# Nanobody variants against a Fibrobacter DUF5348 domain-containing protein

Target, the DUF5348 domain-containing protein from Fibrobacter sp.: MEWKIEVETNCGYRINGYPLRFRIGERCLEILEIEDRWFSKGFCYFKVFTDNAKHYILKRSADTGIWSAWEVRVNS

Starting nanobody, numbered sequentially along the chain: QVQLQESGGGLVQAGGSLRLSCAASGSIYSIGIAGWYRQAPGKQRELVAHSFDDDDSYYADSVKGRFTISRDNAKNTVYLQMNSLKPEDTAVYYCNAMVWLRDGSLDYYWGQGTQVTVSS

Folding the sequences together gives this model.
């Protein structure tokens, strides 16, 4: 399931910024670890582990700055 | 239920070529971001290449111009063509992938690794 999310980062508009926390609806999730990252020409991706003990893929569009999230299962 | 199976590793002389394959099996709708990493003895695992589902690719500087990542989505397989191999390319090569399943979930897998050994 895809969520459009609000993300707080350490560096606003800079391309090398890191997500610190994000909101899904009313739930705020703290990022405890950035496990991997991928950078294409159009998108930045982060695999994160959060304080609810789940893993997510966070995706930011370079063009629009809009973030999306998906829950990801690891070693399932 | 899903497995990533690497193949194509082996022993090759410097200057030679190898093609690695990573086949994903199971109830897979599509492969998302996939990649190859490598780990030499006593070193940390390092990125080699990423393949994105929009046909974009990313390469580590140490392999640019020598390695090409590609995919065949009909076969759910990702390839790494390795040309002009050097002894410093010797490592265990691991694939990983994000995989969309037919039930709508997103899973993340690592392969078990395949040894590549480049002799002088």
């Amino acid at each position: 399931m895809e969520w459009k999310i609000e993300v707080e980062t350490n560096c606003g508009y800079r391309i090398n910024g890191y997500p610190l926390r994000f909101r899904i609806g009313e739930r705020c999730l703290e990022i405890l670890e950035i496990e991997d990252r991928w950078f294409s020409k159009g998108f930045c991706y982060f695999k994160v582990f959060t304080d609810n003990a789940k893993h997510y893929i966070l995706k930011r569009s370079a063009d629009t700055g809009i973030w999306s999230a998906w829950e990801v299962r690891v070693n399932s | 239920q899903v497995q990533l199976q690497e193949s194509g590793g082996g022993l090759v002389q410097a200057g030679g070529s190898l093609r690695l394959s990573c086949a994903a099996s199971g109830s897979i709708y599509s492969i998302g971001i996939a990649g190859w990493y490598r780990q030499a003895p006593g070193k940390q695992r390092e990125l080699v290449a990423h393949s994105f589902d929009d046909d974009d690719s990313y390469y580590a500087d140490s392999v640019k111009g020598r390695f090409t990542i590609s995919r065949d989505n009909a076969k759910n397989t990702v390839y790494l063509q390795m040309n002009s191999l050097k002894p410093e390319d010797t490592a265990v090569y691991y694939c990983n992938a994000m995989v969309w399943l037919r039930d709508g979930s997103l899973d993340y897998y690592w392969g078990q690794g395949t040894q590549v050994t480049v002799s002088s």

Every structure and effect described here is a prediction, and none rests on a binding measurement.

## Variant 1

The starting nanobody, the initial baseline, receives D to Y at position 54, D to T at 56, L to K at 101 and L to D at 106. D54 and L101 are peripheral, D56 contacts target S40 and K41, and L106 rests on target V72 while pairing backbones with target R73.

The modelled interface deteriorates sharply, leaving no reliable pose. Putting a charge at the hydrophobic contact of position 106 is one plausible cause.

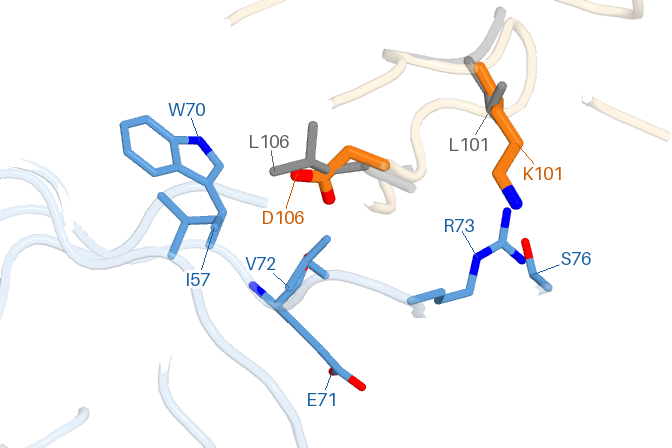
L to D at 106 and L to K at 101, overlaid on the earlier pose near target V72 and R73, with old side chains gray, new ones orange and target residues blue. Dashes in these pictures mark polar contacts in a single prediction; the text counts only contacts that most of the models share.

## Variant 2

The replacements are F to L at position 52, S to Y at 105 and Y to L at 108. F52 covers target W38, F39, S40 and Y45, and S105 hydrogen-bonds to target R73. Y108 hydrogen-bonds to target D36 and touches target W38, K47 and V74.

The modelled interface improves, making this the baseline. L52 gives up target F39, Y105 lies against target R73, and L108 retains target V74 and a backbone bond to R73. Binder L47 and Y58 now reach target W38, so the smaller leucines may let the surfaces settle together differently.

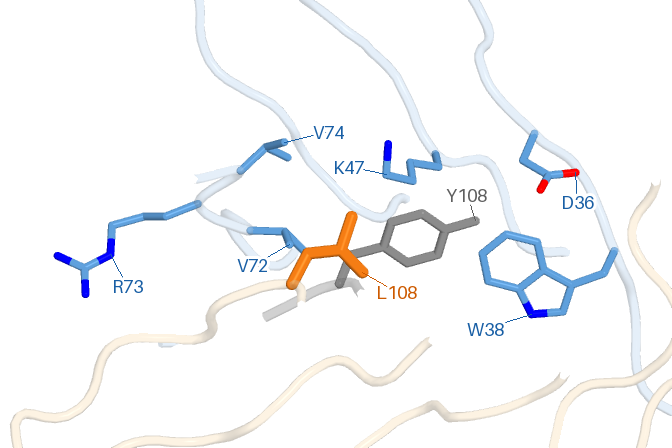
Y to L at 108, with target D36, W38, K47 and V74.

## Variant 3

This variant combines Y to N at position 58, D to H at 103 and Y to F at 105. Y58 sits against target W38 and F39, while D103 grazes target R73 and Y105 leans on it.

A large deterioration follows, and the complex cannot be modelled with confidence. Asparagine offers little to two aromatic rings, although its effect is not isolated.

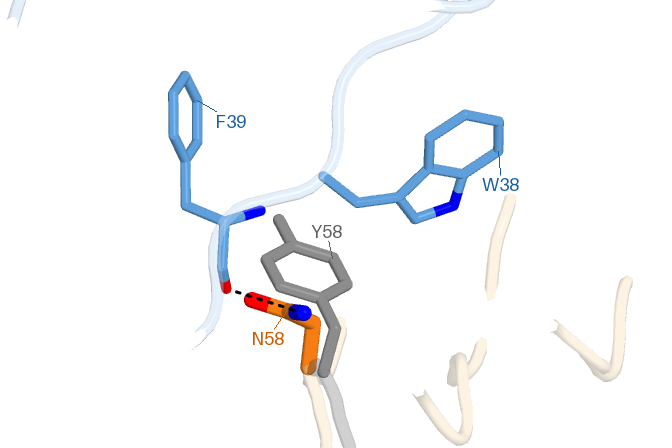
Y to N at 58, with target W38 and F39.

## Variant 4

The binder takes L to W at position 52, Y to V at 58, W to M at 100 and D to T at 107. L52 and Y58 share target W38, W100 touches target W70, and D107 forms a salt bridge with target R73.

The modelled interface deteriorates severely, with no dependable pose. Crowding at 52, the loss of two rings and the removed charge could each contribute.

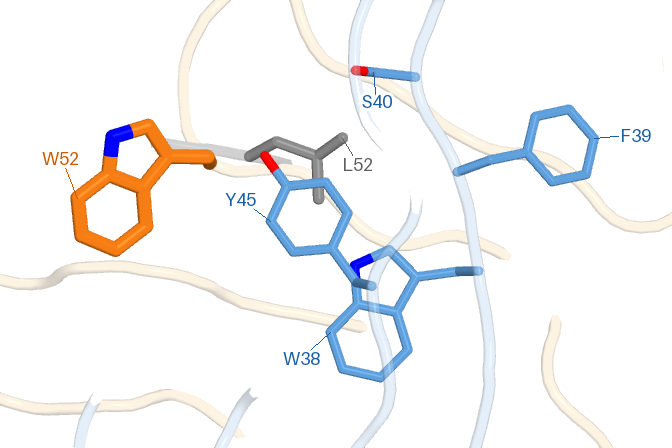
L to W at 52, overlaid on the earlier pose beside target W38, F39, S40 and Y45.

## Variant 5

Here Y to M at position 58 accompanies W to Y at 100. Y58 contacts target W38 and F39, and W100 contacts target W70.

The result is a much poorer modelled interface. Both new side chains keep those partners, but framework Y37 and L47 lose target D36 and W38. The binder may sit differently, though the contacts do not explain so large a drop.

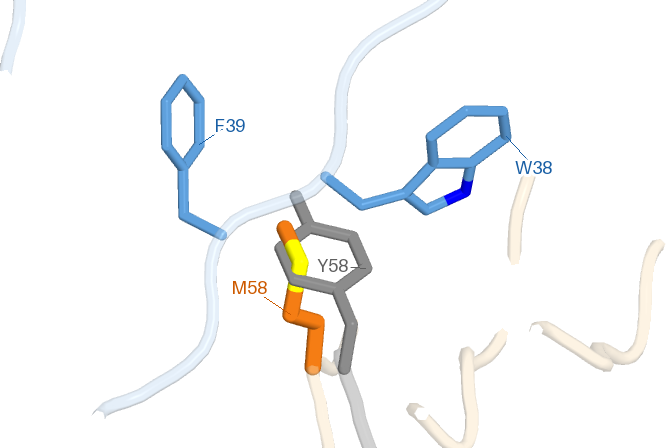
Y to M at 58, with target W38 and F39.

## Variant 6

Both replacements fall in CDR2: D to S at position 56 and S to T at 57. D56 touches target S40 and hydrogen-bonds to the backbone of target K41, while S57 only brushes target F39.

The modelled interface deteriorates greatly. S56 loses the hydrogen bond and T57 remains marginal. Either the shorter side chain or threonine's branching could unsettle the loop.

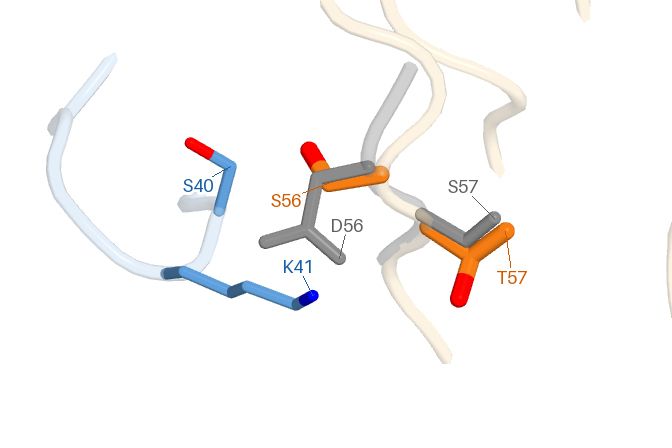
D to S at 56 and S to T at 57, near target S40 and K41.

## Variant 7

D to S at position 56 returns, with V to F at 99, W to F at 100 and L to M at 101. D56 bonds to the target K41 backbone and W100 meets target W70, whereas V99 and L101 make little or no contact.

This combination improves the modelled interface and becomes the baseline. F100 keeps target W70, D103 gains a salt bridge to target R73, and G104 pairs backbones with target M1, suggesting a better-seated CDR3. S56 again loses its bond, so that loss is tolerable here.

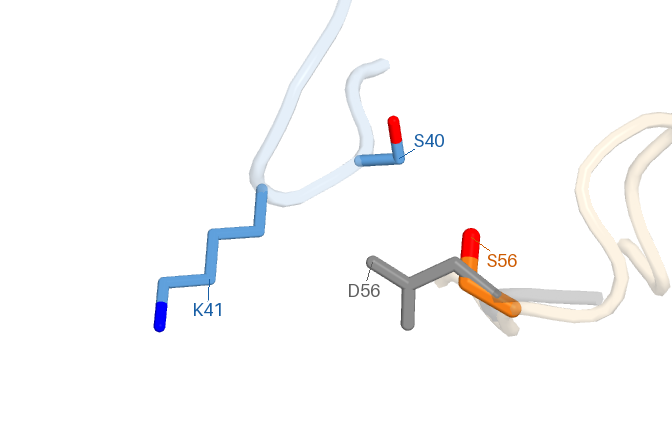
D to S at 56, near target S40 and K41.

## Variant 8

I to R at position 33 is paired with S to T at 57. I33, in CDR1, lies on target W38 and Y45, and S57 has no lasting contact.

The modelled interface suffers a large deterioration. R33 forms a salt bridge with target D36 and keeps W38, but leaves Y45. Binder Y37 and L47 lose their contacts, and T57 adds none. The new ion pair may not repay the lost hydrophobic cover.

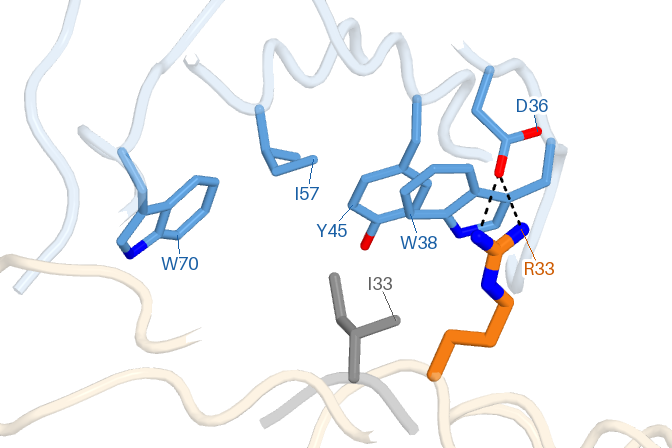
I to R at 33, with target D36, W38 and Y45.

## Variant 9

I to R at position 33 now comes with M to I at 98. I33 touches target W38 and Y45, and M98 touches target I57.

Again the modelled interface deteriorates heavily. I98 adds target W38, while R33 trades target Y45 for the D36 salt bridge and the same framework contacts vanish. This recurring pattern suggests that arginine fits poorly in this baseline.

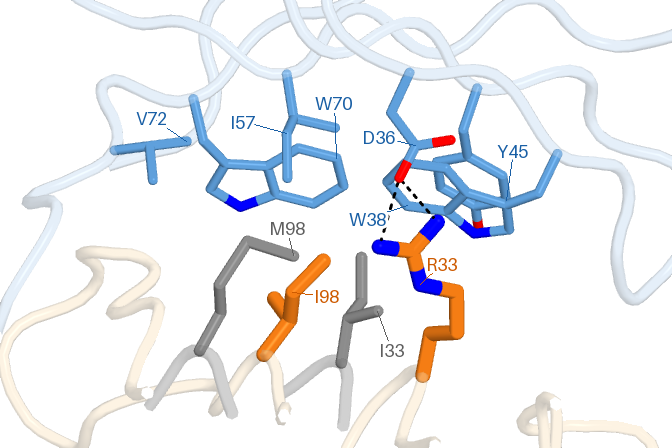
I to R at 33 and M to I at 98, with target D36, W38, Y45 and I57.

## Variant 10

The replacements are G to F at position 32 and M to I at 98. G32 has no persistent contact, and M98 rests on target I57.

An improved modelled interface makes this the baseline. F32 spans target Y45, I57 and W70, and I98 reaches target W38 as well as I57. Filling this hydrophobic patch probably outweighs the contacts lost by Y37 and L47, which disappear here too.

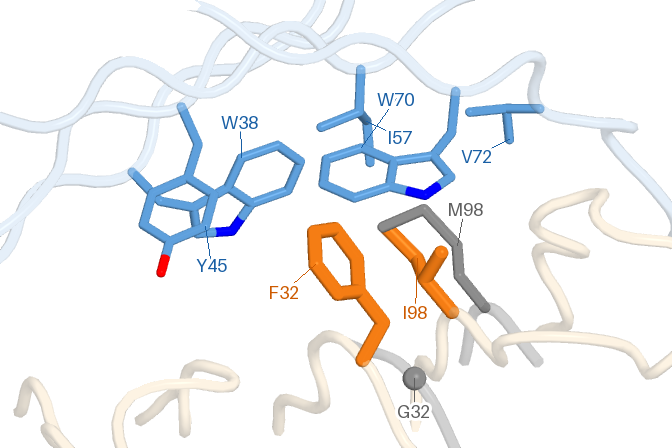
G to F at 32 and M to I at 98, with target W38, Y45, I57 and W70.

## Variant 11

CDR1 receives Y to D at position 29 and I to R at 33. Y29 makes no steady contact, and I33 still lies on target W38 and Y45.

The modelled interface improves, and both replacements enter the baseline. R33 bridges to target D36, F32 extends to target W38, and D54 bonds to the target K41 backbone. Arginine may suit now because F32 covers target Y45 and the framework contacts are already gone. D29 touches nothing consistently, but could help indirectly.

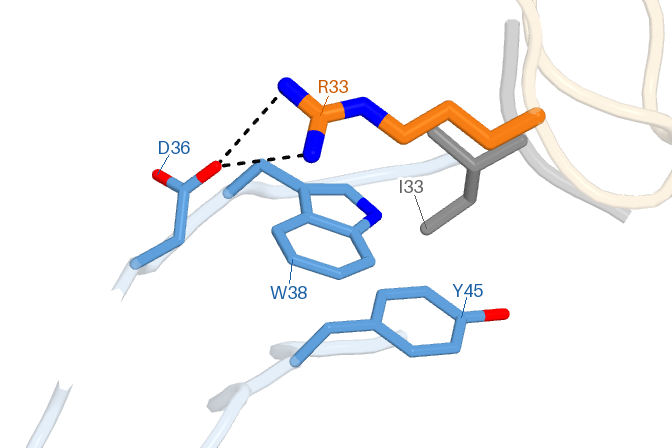
I to R at 33, with target D36, W38 and Y45.

## Variant 12

CDR3 takes L to E at position 106, L to Y at 108 and Y to I at 109. L106 contacts target I57, W70 and V72, L108 contacts target K47 and V74, and Y109 touches target N75.

The modelled interface deteriorates by a wide margin. Y108 gains a hydrogen bond to target D36 and I109 keeps N75, but E106 loses target I57, V72 and a backbone bond to E71. F32 and F100 also shed contacts, consistent with a charge disrupting the hydrophobic cluster.

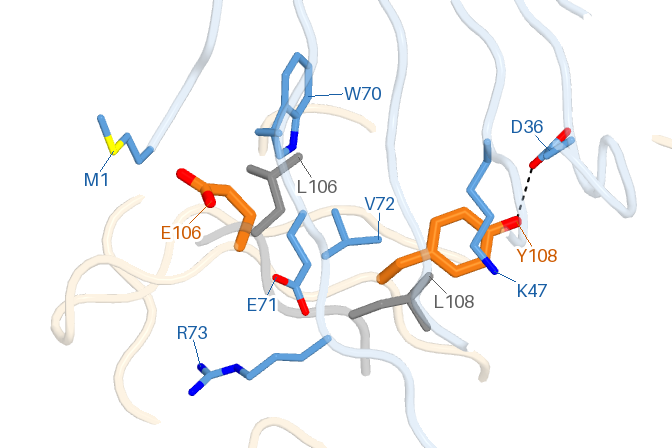
L to E at 106 and L to Y at 108, with target D36, K47, W70 and V72.

## Variant 13

D to T at position 107 is combined with L to I at 108. D107 makes a salt bridge with target R73, and L108 pairs backbones with target R73 and N75.

The modelled interface deteriorates. T107 touches target N75 in place of R73, and I108 loses target V74 and the R73 backbone bond. The missing charge and the altered strand pairing are both likely costs.

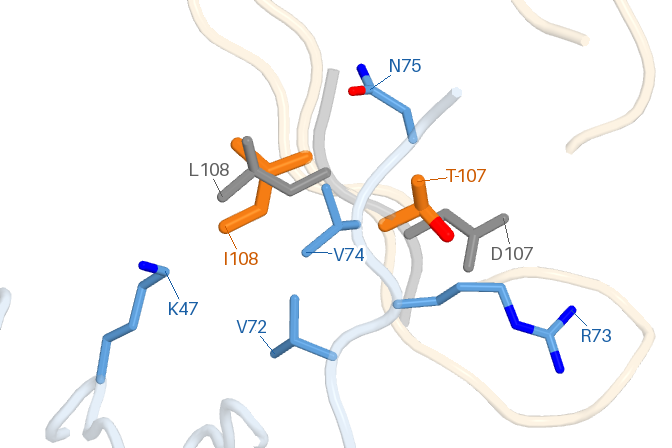
D to T at 107 and L to I at 108, with target R73, V74 and N75.

## Variant 14

This variant has D to E at position 107 and Y to H at 109. D107 pairs with target R73, and Y109 leans on target N75.

The modelled interface is essentially unchanged, and the baseline stays. E107 preserves the salt bridge, while H109 loses steady contact and L108 leaves target V74. Either acid seems to serve, and position 109 appears to matter little.

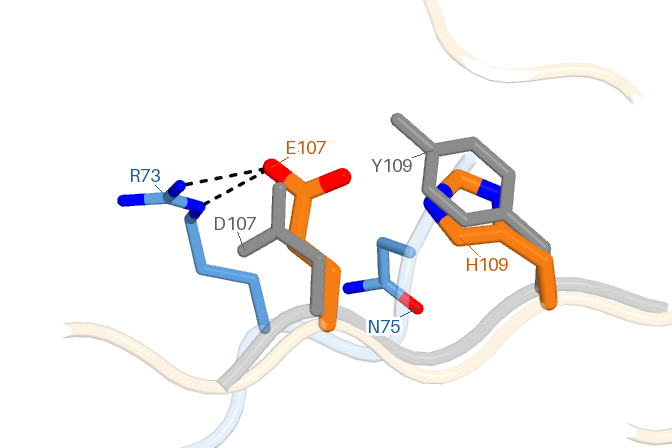
D to E at 107 and Y to H at 109, with target R73 and N75.

## Variant 15

The replacements are D to E at position 54, I to S at 98, G to P at 104 and L to W at 108. D54 bonds to target K41, I98 touches target I57, and G104 and L108 pair backbones with target M1 and R73, respectively.

The modelled interface deteriorates drastically, and no credible pose emerges. Proline restricts the backbone, serine removes hydrophobic surface and tryptophan may crowd its site, but their effects cannot be separated.

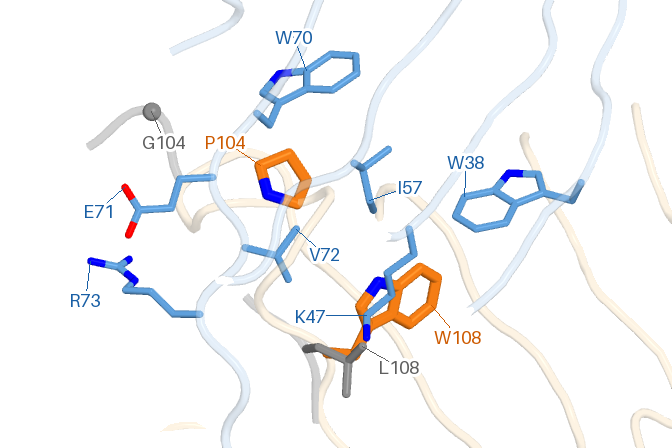
G to P at 104 and L to W at 108, overlaid on the earlier pose near target W38, K47 and R73.

## Variant 16

S to V at position 56 joins D to L at 107. S56 skims target F39, S40 and K41, and D107 holds its salt bridge to target R73.

A steep deterioration of the modelled interface follows. L107 touches target R73 and N75 but cannot pair charges. V56 meets target K41 as CDR2 rearranges, with H50, L52 and D54 losing contacts. Either change could be responsible.

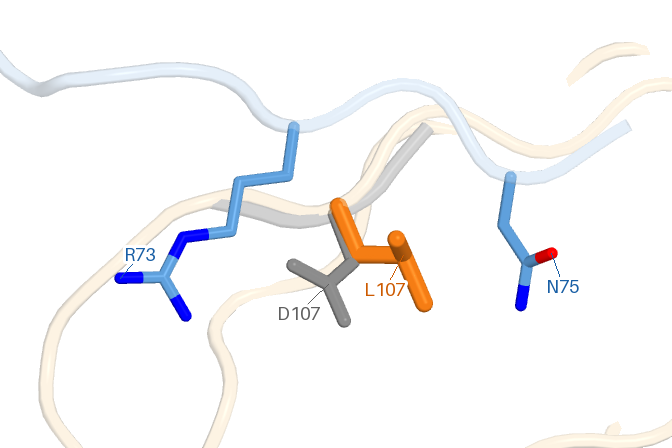
D to L at 107, with target R73 and N75.

## What the predictions favor

Variant 11 is the best design, with a confidently modelled interface far better than the starting one: QVQLQESGGGLVQAGGSLRLSCAASGSIDSIFRAGWYRQAPGKQRELVAHSLDDDSSYYADSVKGRFTISRDNAKNTVYLQMNSLKPEDTAVYYCNAIFFMRDGYLDLYWGQGTQVTVSS

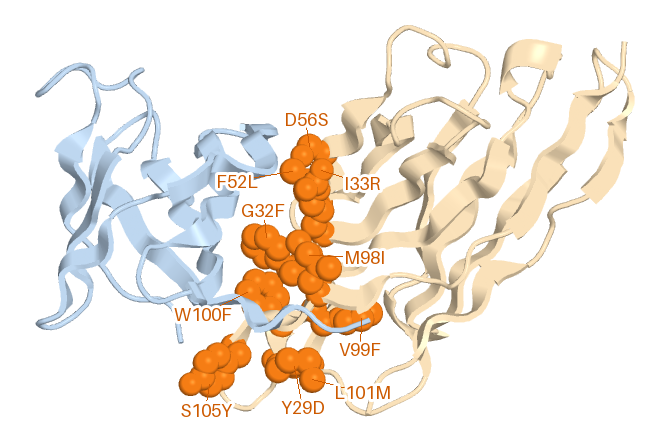
The final complex, with the target pale blue, the binder pale orange and side chains that differ from the start as orange spheres.

The predictions favor hydrophobic cover over target W38, Y45, I57 and W70, supplied by binder F32, L52, I98, F100 and L106. CDR3 runs along the target strand from E71 to N75, with leucines at 106 and 108 making backbone hydrogen bonds, while G104 bonds to target M1.

Charges are favored around this patch. Target R73 takes acids at binder positions 103 and 107, with Y105 alongside, and binder D54 hydrogen-bonds to target K41. Arginine at binder position 33 pairs with target D36, but is favored only in the design that also carries F32 and D29.

The predictions argue against an acid at binder position 106, a neutral residue at 107, threonine at 57, and replacing Y58 or L108. Each was tried only alongside other replacements, so these cautions remain inferences.